# An antibody Fv against a CinA C-terminal domain

The starting design is an antibody Fv that sits across a helical face and a neighboring strand of the CinA C-terminal domain-containing protein from *Aliivibrio fischeri*. All structures and binding effects here are model predictions, and experiments might show something different.

Target sequence: MLGVPEELIEAFGAVSEPVVCAMVEGALKLSRADIVVAVSGVAGPGGGTAHKPVGTVCLAWGERQGGIRTDTFWFPGDRHAIRTAAITQGLLGVWEWVCKPALA

Starting design: VH: QVQLVESGPGRVKPSQTLSLTCTVSGDPNKYKIYYYNWIRQPAGKELEWIGRILDFGIPDYNPSLKSRVTISVDRSKNEFSLTLNSVTAADTAVYFCGRNGYFVSIAYWGQGTLVTVSS VL: AIQMTQSPSTLSASVGDRVTITCRASQDISFNLAWYQQKPGKAPKLLIYDADTLQSGVPTRFSGSGSGTEFTLTISSLQPDDFASYYCQQAFLGFTFGRGTKVEIK

Backbone model:
């Protein structure tokens, strides 16, 4: 759908910065959106590993007029708490990326 | 502002490997991730996209060249490189490096370097 | 691979003329198209991206239109600096350039 290369998923896993970066590119190609946020994470209760435990969330923010920023977070709590934290962090990143530079 | 400069040998013998480096300077947004491209143009012919690489070192190649091409990036040196194996006279072209200013376009281009494949 | 068919291949025009160049994609690429100007011995210069968005610093006499498979670059009143070659480029699946249109003095 977003055109994420299978090679990226095989090399880095679905929860990874390269994959969320590719998701941003796909979303920008399919829309006129000026800003895109992509998220992939392990919300639980299962699916975690030692390397990517439950609570691991990768985020990417992209601008139509610019590049991409990525970050990886670990959020505590249950599935609901992890998903809520990921959404909140995504929205805060949009504010920092878009609104904060414009106010300066 | 952002400047790209190609470097490498101007002549390569048939069947050997062509290697080029693009040095990137003047980038004000070091925290952002960009695509870096290699493009070539034979004399009097159309532009051909060779491939690109994301700052993470993830390449995407033109299928017609994929078997012979390697693109890599060294962020510590602000460089990215092209390796094209088993060259023939058909690989004689001006080679450009370029950075996307936006995902669908190449806003920053190097000046180009001519590479001649001959005995 | 997505093929880009650009027409005409050569165009003769006078200063002040309205010039139109077209590009057709072999499949739907939405708005993922760019236009470049290239003069002999120089690197291409980005004019338009996203089919219709003018790059910063490009004169307003240049405009782009289209979506899907049919795209047009228009120069509203040709100037001496505009005699050059023009290329379209799709960015939907990899990059593919059109074969170019050379705009020459009539």
């Amino acid at each position: 759908m977003l055109g994420v290369p299978e090679e990226l998923i095989e090399a880095f896993g679905a929860v990874s910065e390269p994959v969320v970066c590719a998701m941003v590119e796909g979303a920008l190609k399919l829309s006129r959106a000026d800003i895109v946020v992509a998220v992939s994470g392990v919300a639980g209760p299962g699916g975690g590993t030692a390397h990517k435990p439950v609570g691991t969330v990768c985020l990417a923010w992209g601008e139509r007029q610019g590049g991409i920023r990525t970050d990886t977070f670990w959020f505590p709590g249950d599935r609901h708490a992890i998903r809520t934290a990921a959404i909140t962090q995504g929205l805060l990143g949009v504010w920092e990326w878009v609104c904060k530079p414009a106010l300066a | 502002q952002v400047q790209l400069v190609e470097s490498g040998p101007g002549r390569v013998k048939p069947s050997q490997t062509l290697s080029l480096t693009c040095t990137v300077s003047g980038d004000p947004n070091k925290y952002k991730i960009y695509y870096y491209n290699w493009i070539r143009q034979p004399a009097g012919k159309e532009l051909e996209w060779i491939g690109r690489i994301l700052d993470f070192g993830i390449p995407d190649y033109n299928p017609s060249l994929k078997s012979r091409v390697t693109i890599s990036v060294d962020r510590s040196k602000n460089e990215f490189s092209l390796t094209l194996n088993s060259v023939t006279a058909a690989d004689t072209a001006v080679y450009f490096c370029g950075r996307n200013g936006y995902f669908v376009s190449i806003a920053y281009w190097g000046q180009g370097t001519l590479v001649t494949v001959s005995s | 691979a997505i093929q880009m068919t650009q027409s005409p291949s050569t165009l003769s025009a006078s200063v002040g003329d309205r010039v139109t160049i077209t590009c057709r994609a072999s499949q739907d690429i939405s708005f993922n198209l760019a236009w470049y100007q290239q003069k002999p011995g120089k690197a291409p210069k980005l004019l338009i991206y996203d089919a219709d968005t003018l790059q910063s610093g490009v004169p307003t006499r240049f405009s782009g239109s289209g979506s899907g498979t049919e795209f047009t670059l228009t120069i509203s009143s040709l100037q001496p600096d505009d005699f050059a070659s023009y290329y379209c480029q799709q960015a939907f699946l990899g990059f593919t350039f059109g074969r170019g249109t050379k705009v020459e003095i009539k």

Residues are numbered sequentially along each chain, not by an antibody scheme. Binder residues carry the label VH or VL.

On the target's helical face, VH Tyr35 and VH Arg52 make polar contacts with Glu25, while CDR-H2 covers a patch around Pro18. VH Ile33 pairs its backbone with that of target Ile68 in the strand, and VH Phe103 touches both helix and strand. VL binds the backbone of target Lys29 and sets acidic side chains against target Arg32 and Arg64.

Each variant is built on and compared with the template, the best design so far.

## Salt bridges and the helix-strand junction

VH K32N + VL F31M + VL D52P scores below the starting design. The substitutions remove the charges that pair with target Glu63 and Arg32, along with a ring lying against target Ser31, Arg32 and Arg64. Any of these losses could matter, but the variant cannot be placed reliably enough to tell.

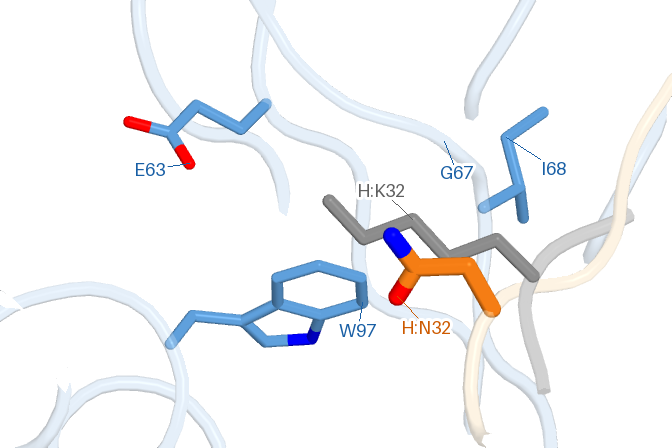
VH K32N near target Glu63, Gly67 and Trp97, with the old side chain gray, the new one orange and target residues blue. In every panel, a dashed line is a polar contact in that particular model; a bond that most other predictions lack is treated as absent in the text.

Predicted affinity falls with VH Y35R + VH F103Y + VL D52E. In the template, VH Tyr35 hydrogen bonds to target Glu25, which VH Phe103 also touches. Arginine might seem a natural partner for that glutamate, but VH Arg52 already supplies a positive charge there. No dependable structure shows how the new residues sit.

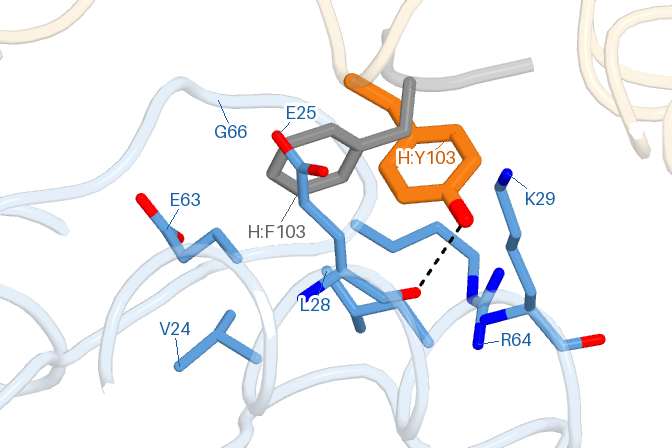
VH F103Y beside target Val24, Glu25 and Leu28.

VH N100L + VH F103Y + VH V104S scores about level with the template and is not kept. VH positions 100 and 104 have no persistent target contact before or after. The new tyrosine meets target Val24, Glu25, Leu28 and Ile68 just as phenylalanine does, which suggests room for a hydroxyl. Elsewhere, VH Ile58 leaves target Pro18.

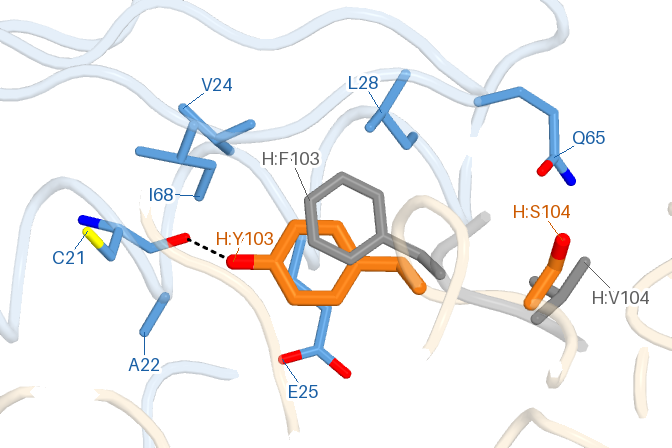
VH F103Y + VH V104S with target Glu25, Leu28, Gln65 and Ile68.

The pair VH F103Y + VL D52E comes out behind in the prediction. Both substitutions are conservative, retaining the ring that lies on target Leu28 and the charge that faces target Arg32. The old contacts do not explain the result, and the new ones are uncertain.

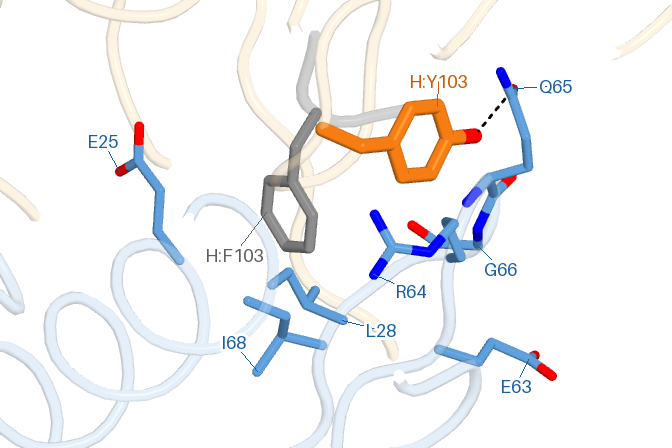
VH F103Y among target Leu28, Arg64 and Ile68.

## The edges of the interface

With VH V104P + VL Y49Q, the modelled interaction gets weaker. VH Val104 has no steady partner, but the framework residue VL Tyr49 rests against target Gln65 and hydrogen bonds to it. Glutamine lacks that broad ring, and proline restricts the CDR-H3 backbone. The binding geometry is unresolved, and either change could be responsible.

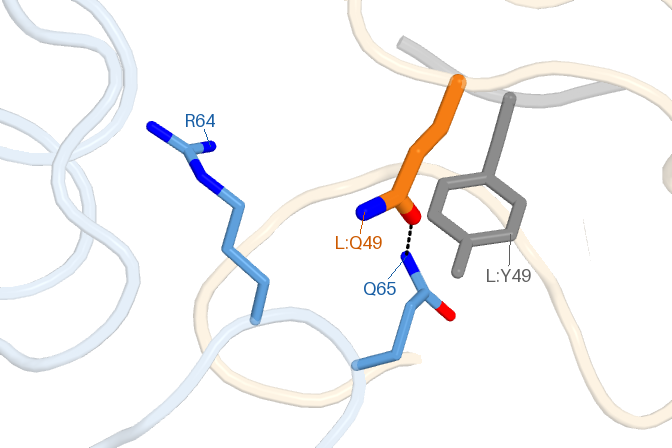
VL Y49Q next to target Arg64 and Gln65.

VH F56L + VH I58Y leaves predicted affinity essentially unchanged, so the starting design remains the template. The leucine keeps target Glu17 and the tyrosine keeps target Phe12, but neither reaches target Pro18, and the contact with target Leu8 disappears. This edge appears to tolerate different shapes.

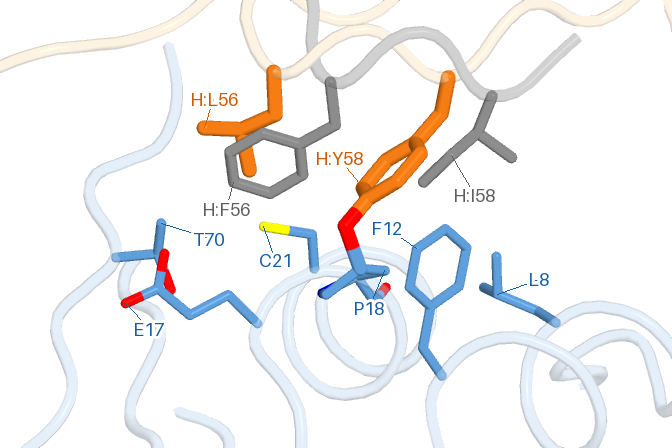
VH F56L + VH I58Y with target Leu8, Phe12, Glu17 and Pro18.

## CDR-H3 and CDR-H1 along the strand

VH Y102T + VL D52E scores above the template and replaces it. VH Tyr102 only grazes target Glu63 and Arg64, whereas threonine settles against that arginine, and VH Gly101 gains a backbone hydrogen bond with target Gly66. The smaller side chain may let the loop approach more closely. VL Glu52 preserves the salt bridge to target Arg32, and its share of the gain cannot be separated.

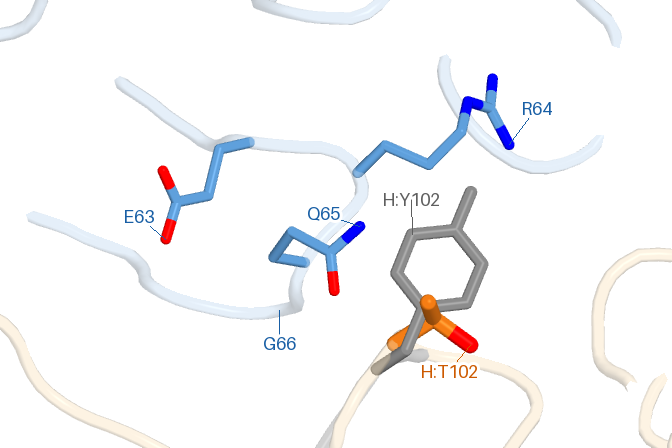
VH Y102T beside target Glu63, Arg64, Gln65 and Gly66.

Against this new template, VH I33M + VH Y35W is inferior by the score. Methionine retains the backbone bond to target Ile68, but its packing shifts to target Thr70. Tryptophan merely brushes target Glu25, to which tyrosine donates a hydrogen bond. That lost bond is a plausible cost, although VH Phe103 also loses touch with target Val24.

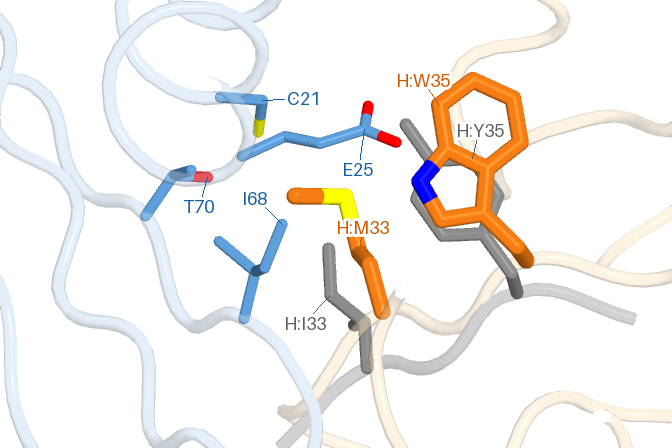
VH I33M + VH Y35W near target Glu25, Ile68 and Thr70.

Predicted affinity falls sharply for VH T102F + VL F92L, and no reliable complex emerges. In the template, VL Phe92 hardly reaches target Lys29, while VH Thr102 sits against target Arg64. A bulky ring in place of threonine may obstruct the approach of CDR-H3, though the VL substitution could contribute.

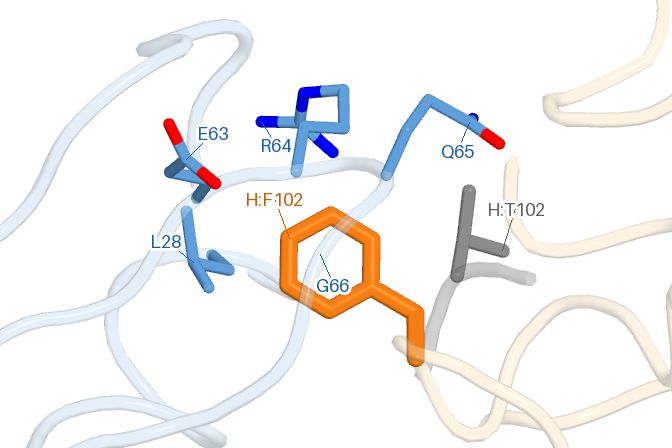
VH T102F with target Leu28, Glu63, Arg64 and Gly66.

VH I33V + VH T102Y comes out behind in the prediction. Valine shortens a side chain that leans on target Ile68, and tyrosine restores the original bulk near target Arg64. The result fits a preference for threonine at VH 102, but the variant neither isolates that position nor yields trustworthy contacts.

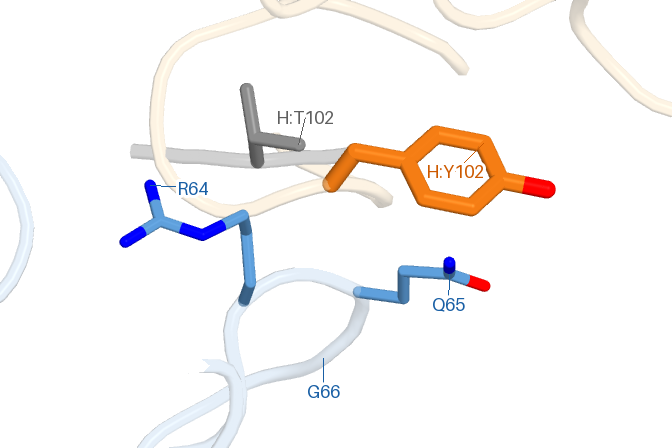
VH T102Y near target Arg64, Gln65 and Gly66.

VH K32L + VH I33L roughly ties with the template, which stays. VH Leu32 gives up the salt bridge to target Glu63 and lies against target Gly67, Arg69 and Trp97, so added packing may offset the lost charge pair. VH Leu33 keeps both the packing and the backbone bond with target Ile68, as suits a similar aliphatic residue.

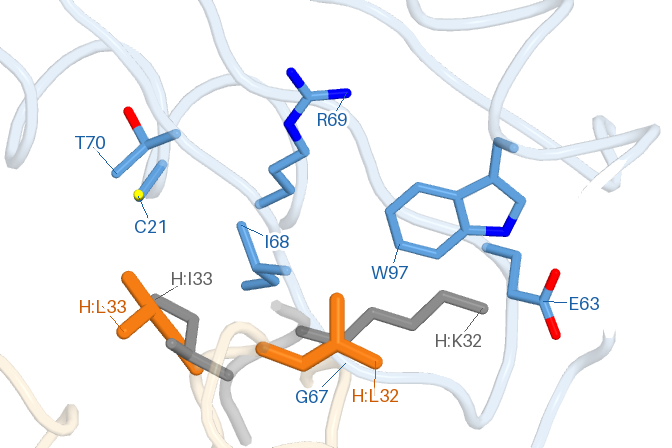
VH K32L + VH I33L with target Glu63, Ile68, Arg69 and Trp97.

## Polar contacts around the helix

The modelled interaction gets much weaker with VH Y35F + VL N32F. The first substitution deletes the hydroxyl that bonds to target Glu25. The second puts a large ring where a small amide meets target Lys29. Lost hydrogen bonding and crowding are both reasonable explanations, though there is no firm pose to check them against.

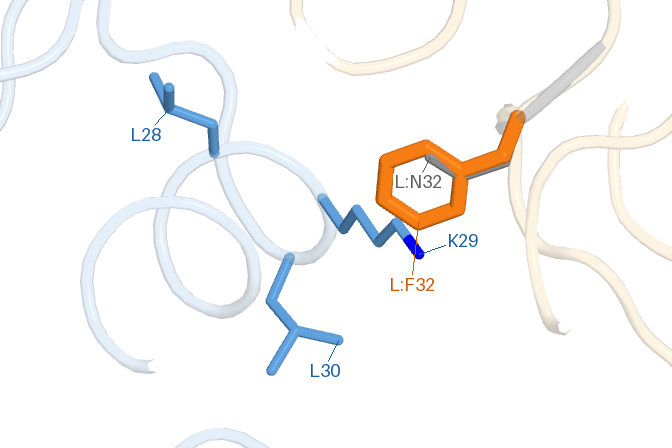
VL N32F, overlaid on the template's pose, beside target Leu28, Lys29 and Leu30.

VH Y31M + VL E52K scores below the template. VH Tyr31 only skims target Ile68 and Arg69 in this template, whereas VL Glu52 forms a salt bridge with target Arg32. Reversing that charge probably turns attraction into repulsion, but the variant's placement is uncertain and the methionine may also matter.

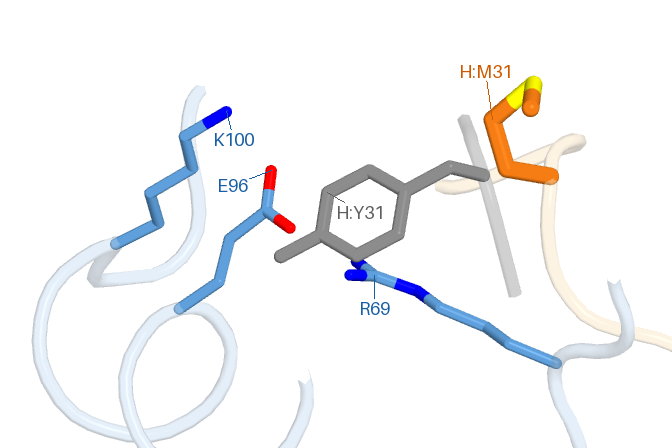
VH Y31M near target Arg69, Glu96 and Lys100.

## CDR-H3 and its neighboring loops

Predicted affinity rises greatly with VH K32R + VH F56L + VH F103Y, and all three substitutions enter the template. VH Tyr103 stays against target Glu25 and Leu28, leaves target Ile68, and adds hydrogen bonds to target Arg64 and the backbone of target Leu28. Its neighbor VH Thr102 gains bonds to the backbone of target Glu63 and Arg64.

Meanwhile, VH Arg32 trades the salt bridge with target Glu63 for a bond to the backbone of target Gly66, which VH Gly101 releases, and VH Leu56 makes only glancing contact. A rearranged CDR-H3 plausibly explains the gain. However, VH F103Y brings no improvement in the earlier variants, all of which carry VH Tyr102, so any benefit seems to depend on its surroundings.

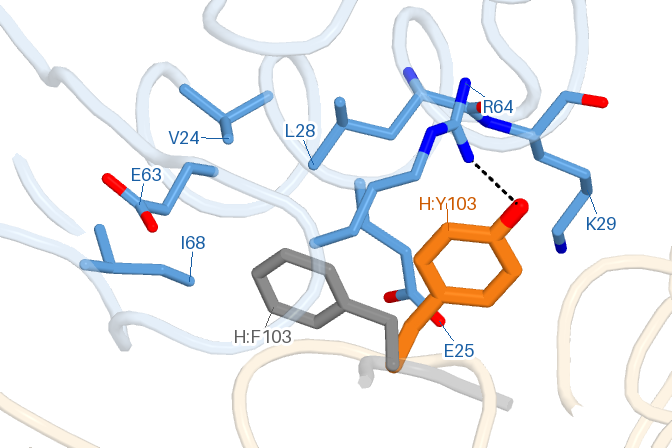
VH F103Y among target Glu25, Leu28, Lys29 and Arg64.

VH I33L + VH T102F + VH Y103F is far inferior by the score. Both phenylalanines still touch target Leu28, but the hydrogen bonds made by VH Thr102 and VH Tyr103 vanish. VH Leu33 holds the backbone bond to target Ile68 while losing its packing there. Since that leucine is tolerated in an earlier variant, the missing CDR-H3 hydroxyls and added bulk are the likelier causes.

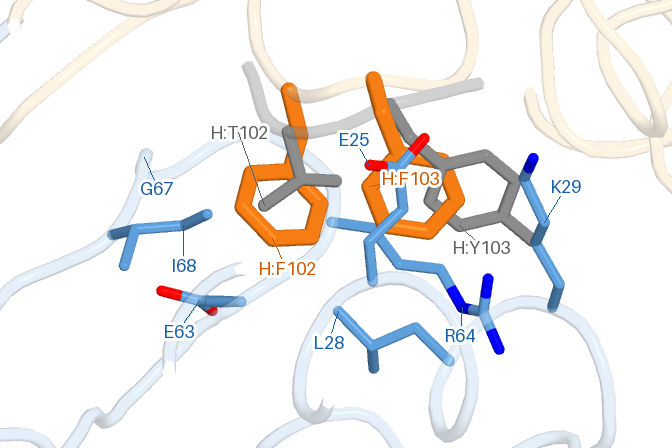
VH T102F + VH Y103F with target Leu28, Glu63, Arg64 and Ile68.

VH R32K + VH V104P comes out ahead in the prediction and becomes the template. Lysine restores the salt bridge to target Glu63. Proline rests on target Lys29, whereas valine scarcely reaches target Arg64. VH Thr102 extends its packing to target Val24 and Gly62, although VH Tyr103 loses its bond to target Leu28. Proline may steady this form of the loop, but it also appears in an earlier losing variant and cannot take sole credit.

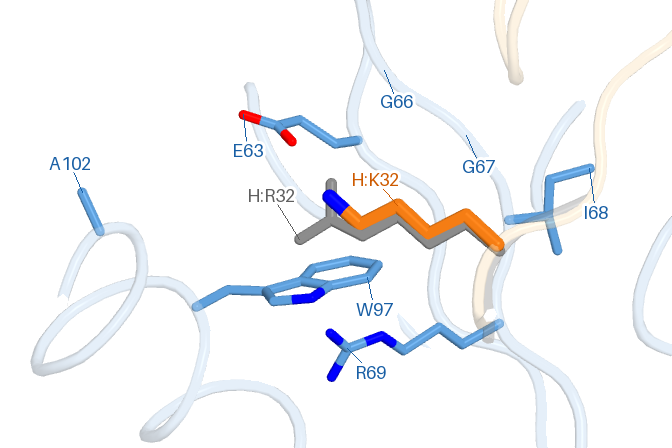
VH R32K beside target Glu63, Gly66, Gly67 and Trp97.

VH Y35F + VH T102K scores far below the template and has no credible docked structure. Phenylalanine again removes the hydroxyl directed at target Glu25. VH Thr102 nestles among target Val24, Leu28, Gly62 and Ile68 while bonding to nearby backbone, a setting that probably cannot accommodate a long, charged lysine.

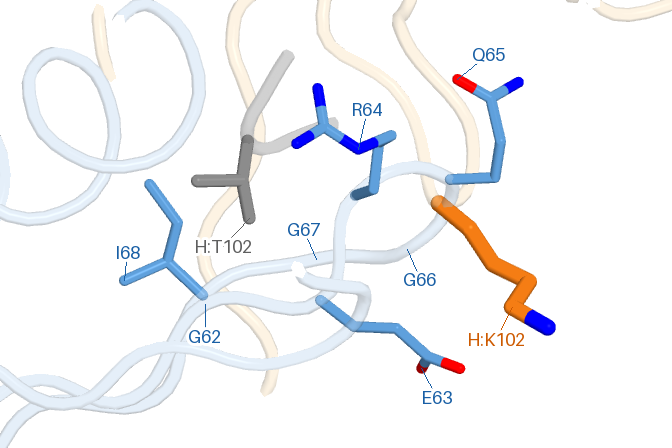
VH T102K, overlaid on the template's pose, with target Gly62, Glu63, Gly66 and Ile68.

For VH L54D + VL N32H + VL F92Y, predicted affinity falls steeply. Aspartate introduces a charge where leucine covers target Cys21, which may carry a desolvation cost. The VL substitutions alter residues that hydrogen bond with target Lys29. The new arrangement is too uncertain to apportion the loss.

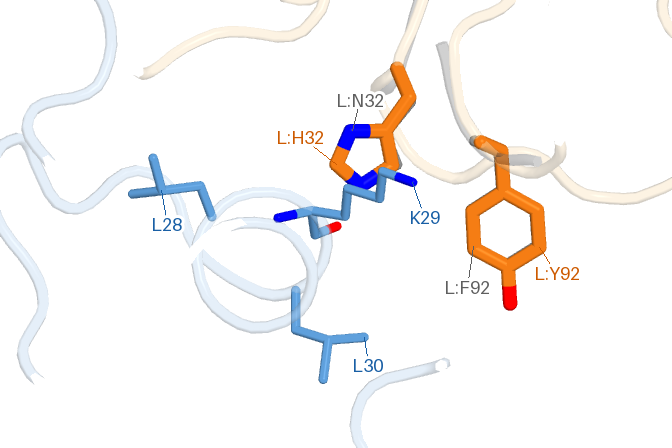
VL N32H + VL F92Y, overlaid on the template's pose, near target Leu28, Lys29 and Leu30.

## The whole interface

The best design carries VH F56L + VH Y102T + VH F103Y + VH V104P + VL D52E. It scores far above the starting design, and its interface is predicted with confidence.

Final design: VH: QVQLVESGPGRVKPSQTLSLTCTVSGDPNKYKIYYYNWIRQPAGKELEWIGRILDLGIPDYNPSLKSRVTISVDRSKNEFSLTLNSVTAADTAVYFCGRNGTYPSIAYWGQGTLVTVSS VL: AIQMTQSPSTLSASVGDRVTITCRASQDISFNLAWYQQKPGKAPKLLIYDAETLQSGVPTRFSGSGSGTEFTLTISSLQPDDFASYYCQQAFLGFTFGRGTKVEIK

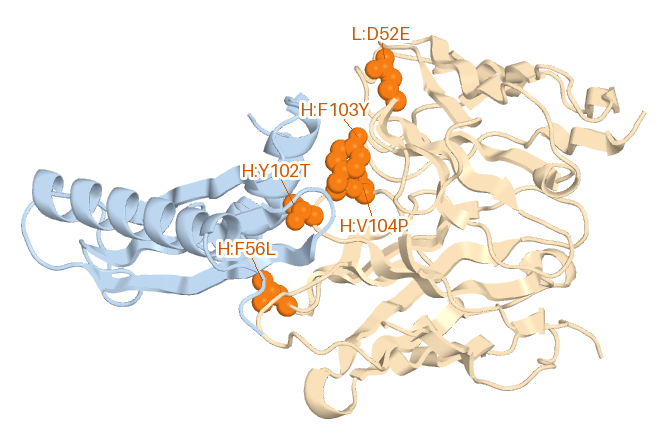
The final complex, with the target pale blue, the binder pale orange and side chains that differ from the start as orange spheres.

The predictions favor a CDR-H3 that combines close packing with hydrogen bonding between the target's helix and strand. This means a small, hydroxyl-bearing threonine at VH 102, accompanied by tyrosine at VH 103 against target Leu28, Lys29 and Arg64, and proline at VH 104. The evidence supports these residues as a combination, since no variant changes one alone.

Around that center, the favored design keeps VH Tyr35 and VH Arg52 on target Glu25, an aliphatic VH 33 paired with target Ile68, and the compact VL Asn32 at target Lys29. Acidic residues at VL 50 and VL 52 complement target Arg64 and Arg32, and a nonpolar VH 54 covers target Cys21. VH positions 32, 56 and 58 appear more permissive.

The predictions argue against a bulky or charged residue at VH 102, loss of the VH Tyr35 hydroxyl, a ring at VL 32, a positive charge at VL 52 and an acid at VH 54.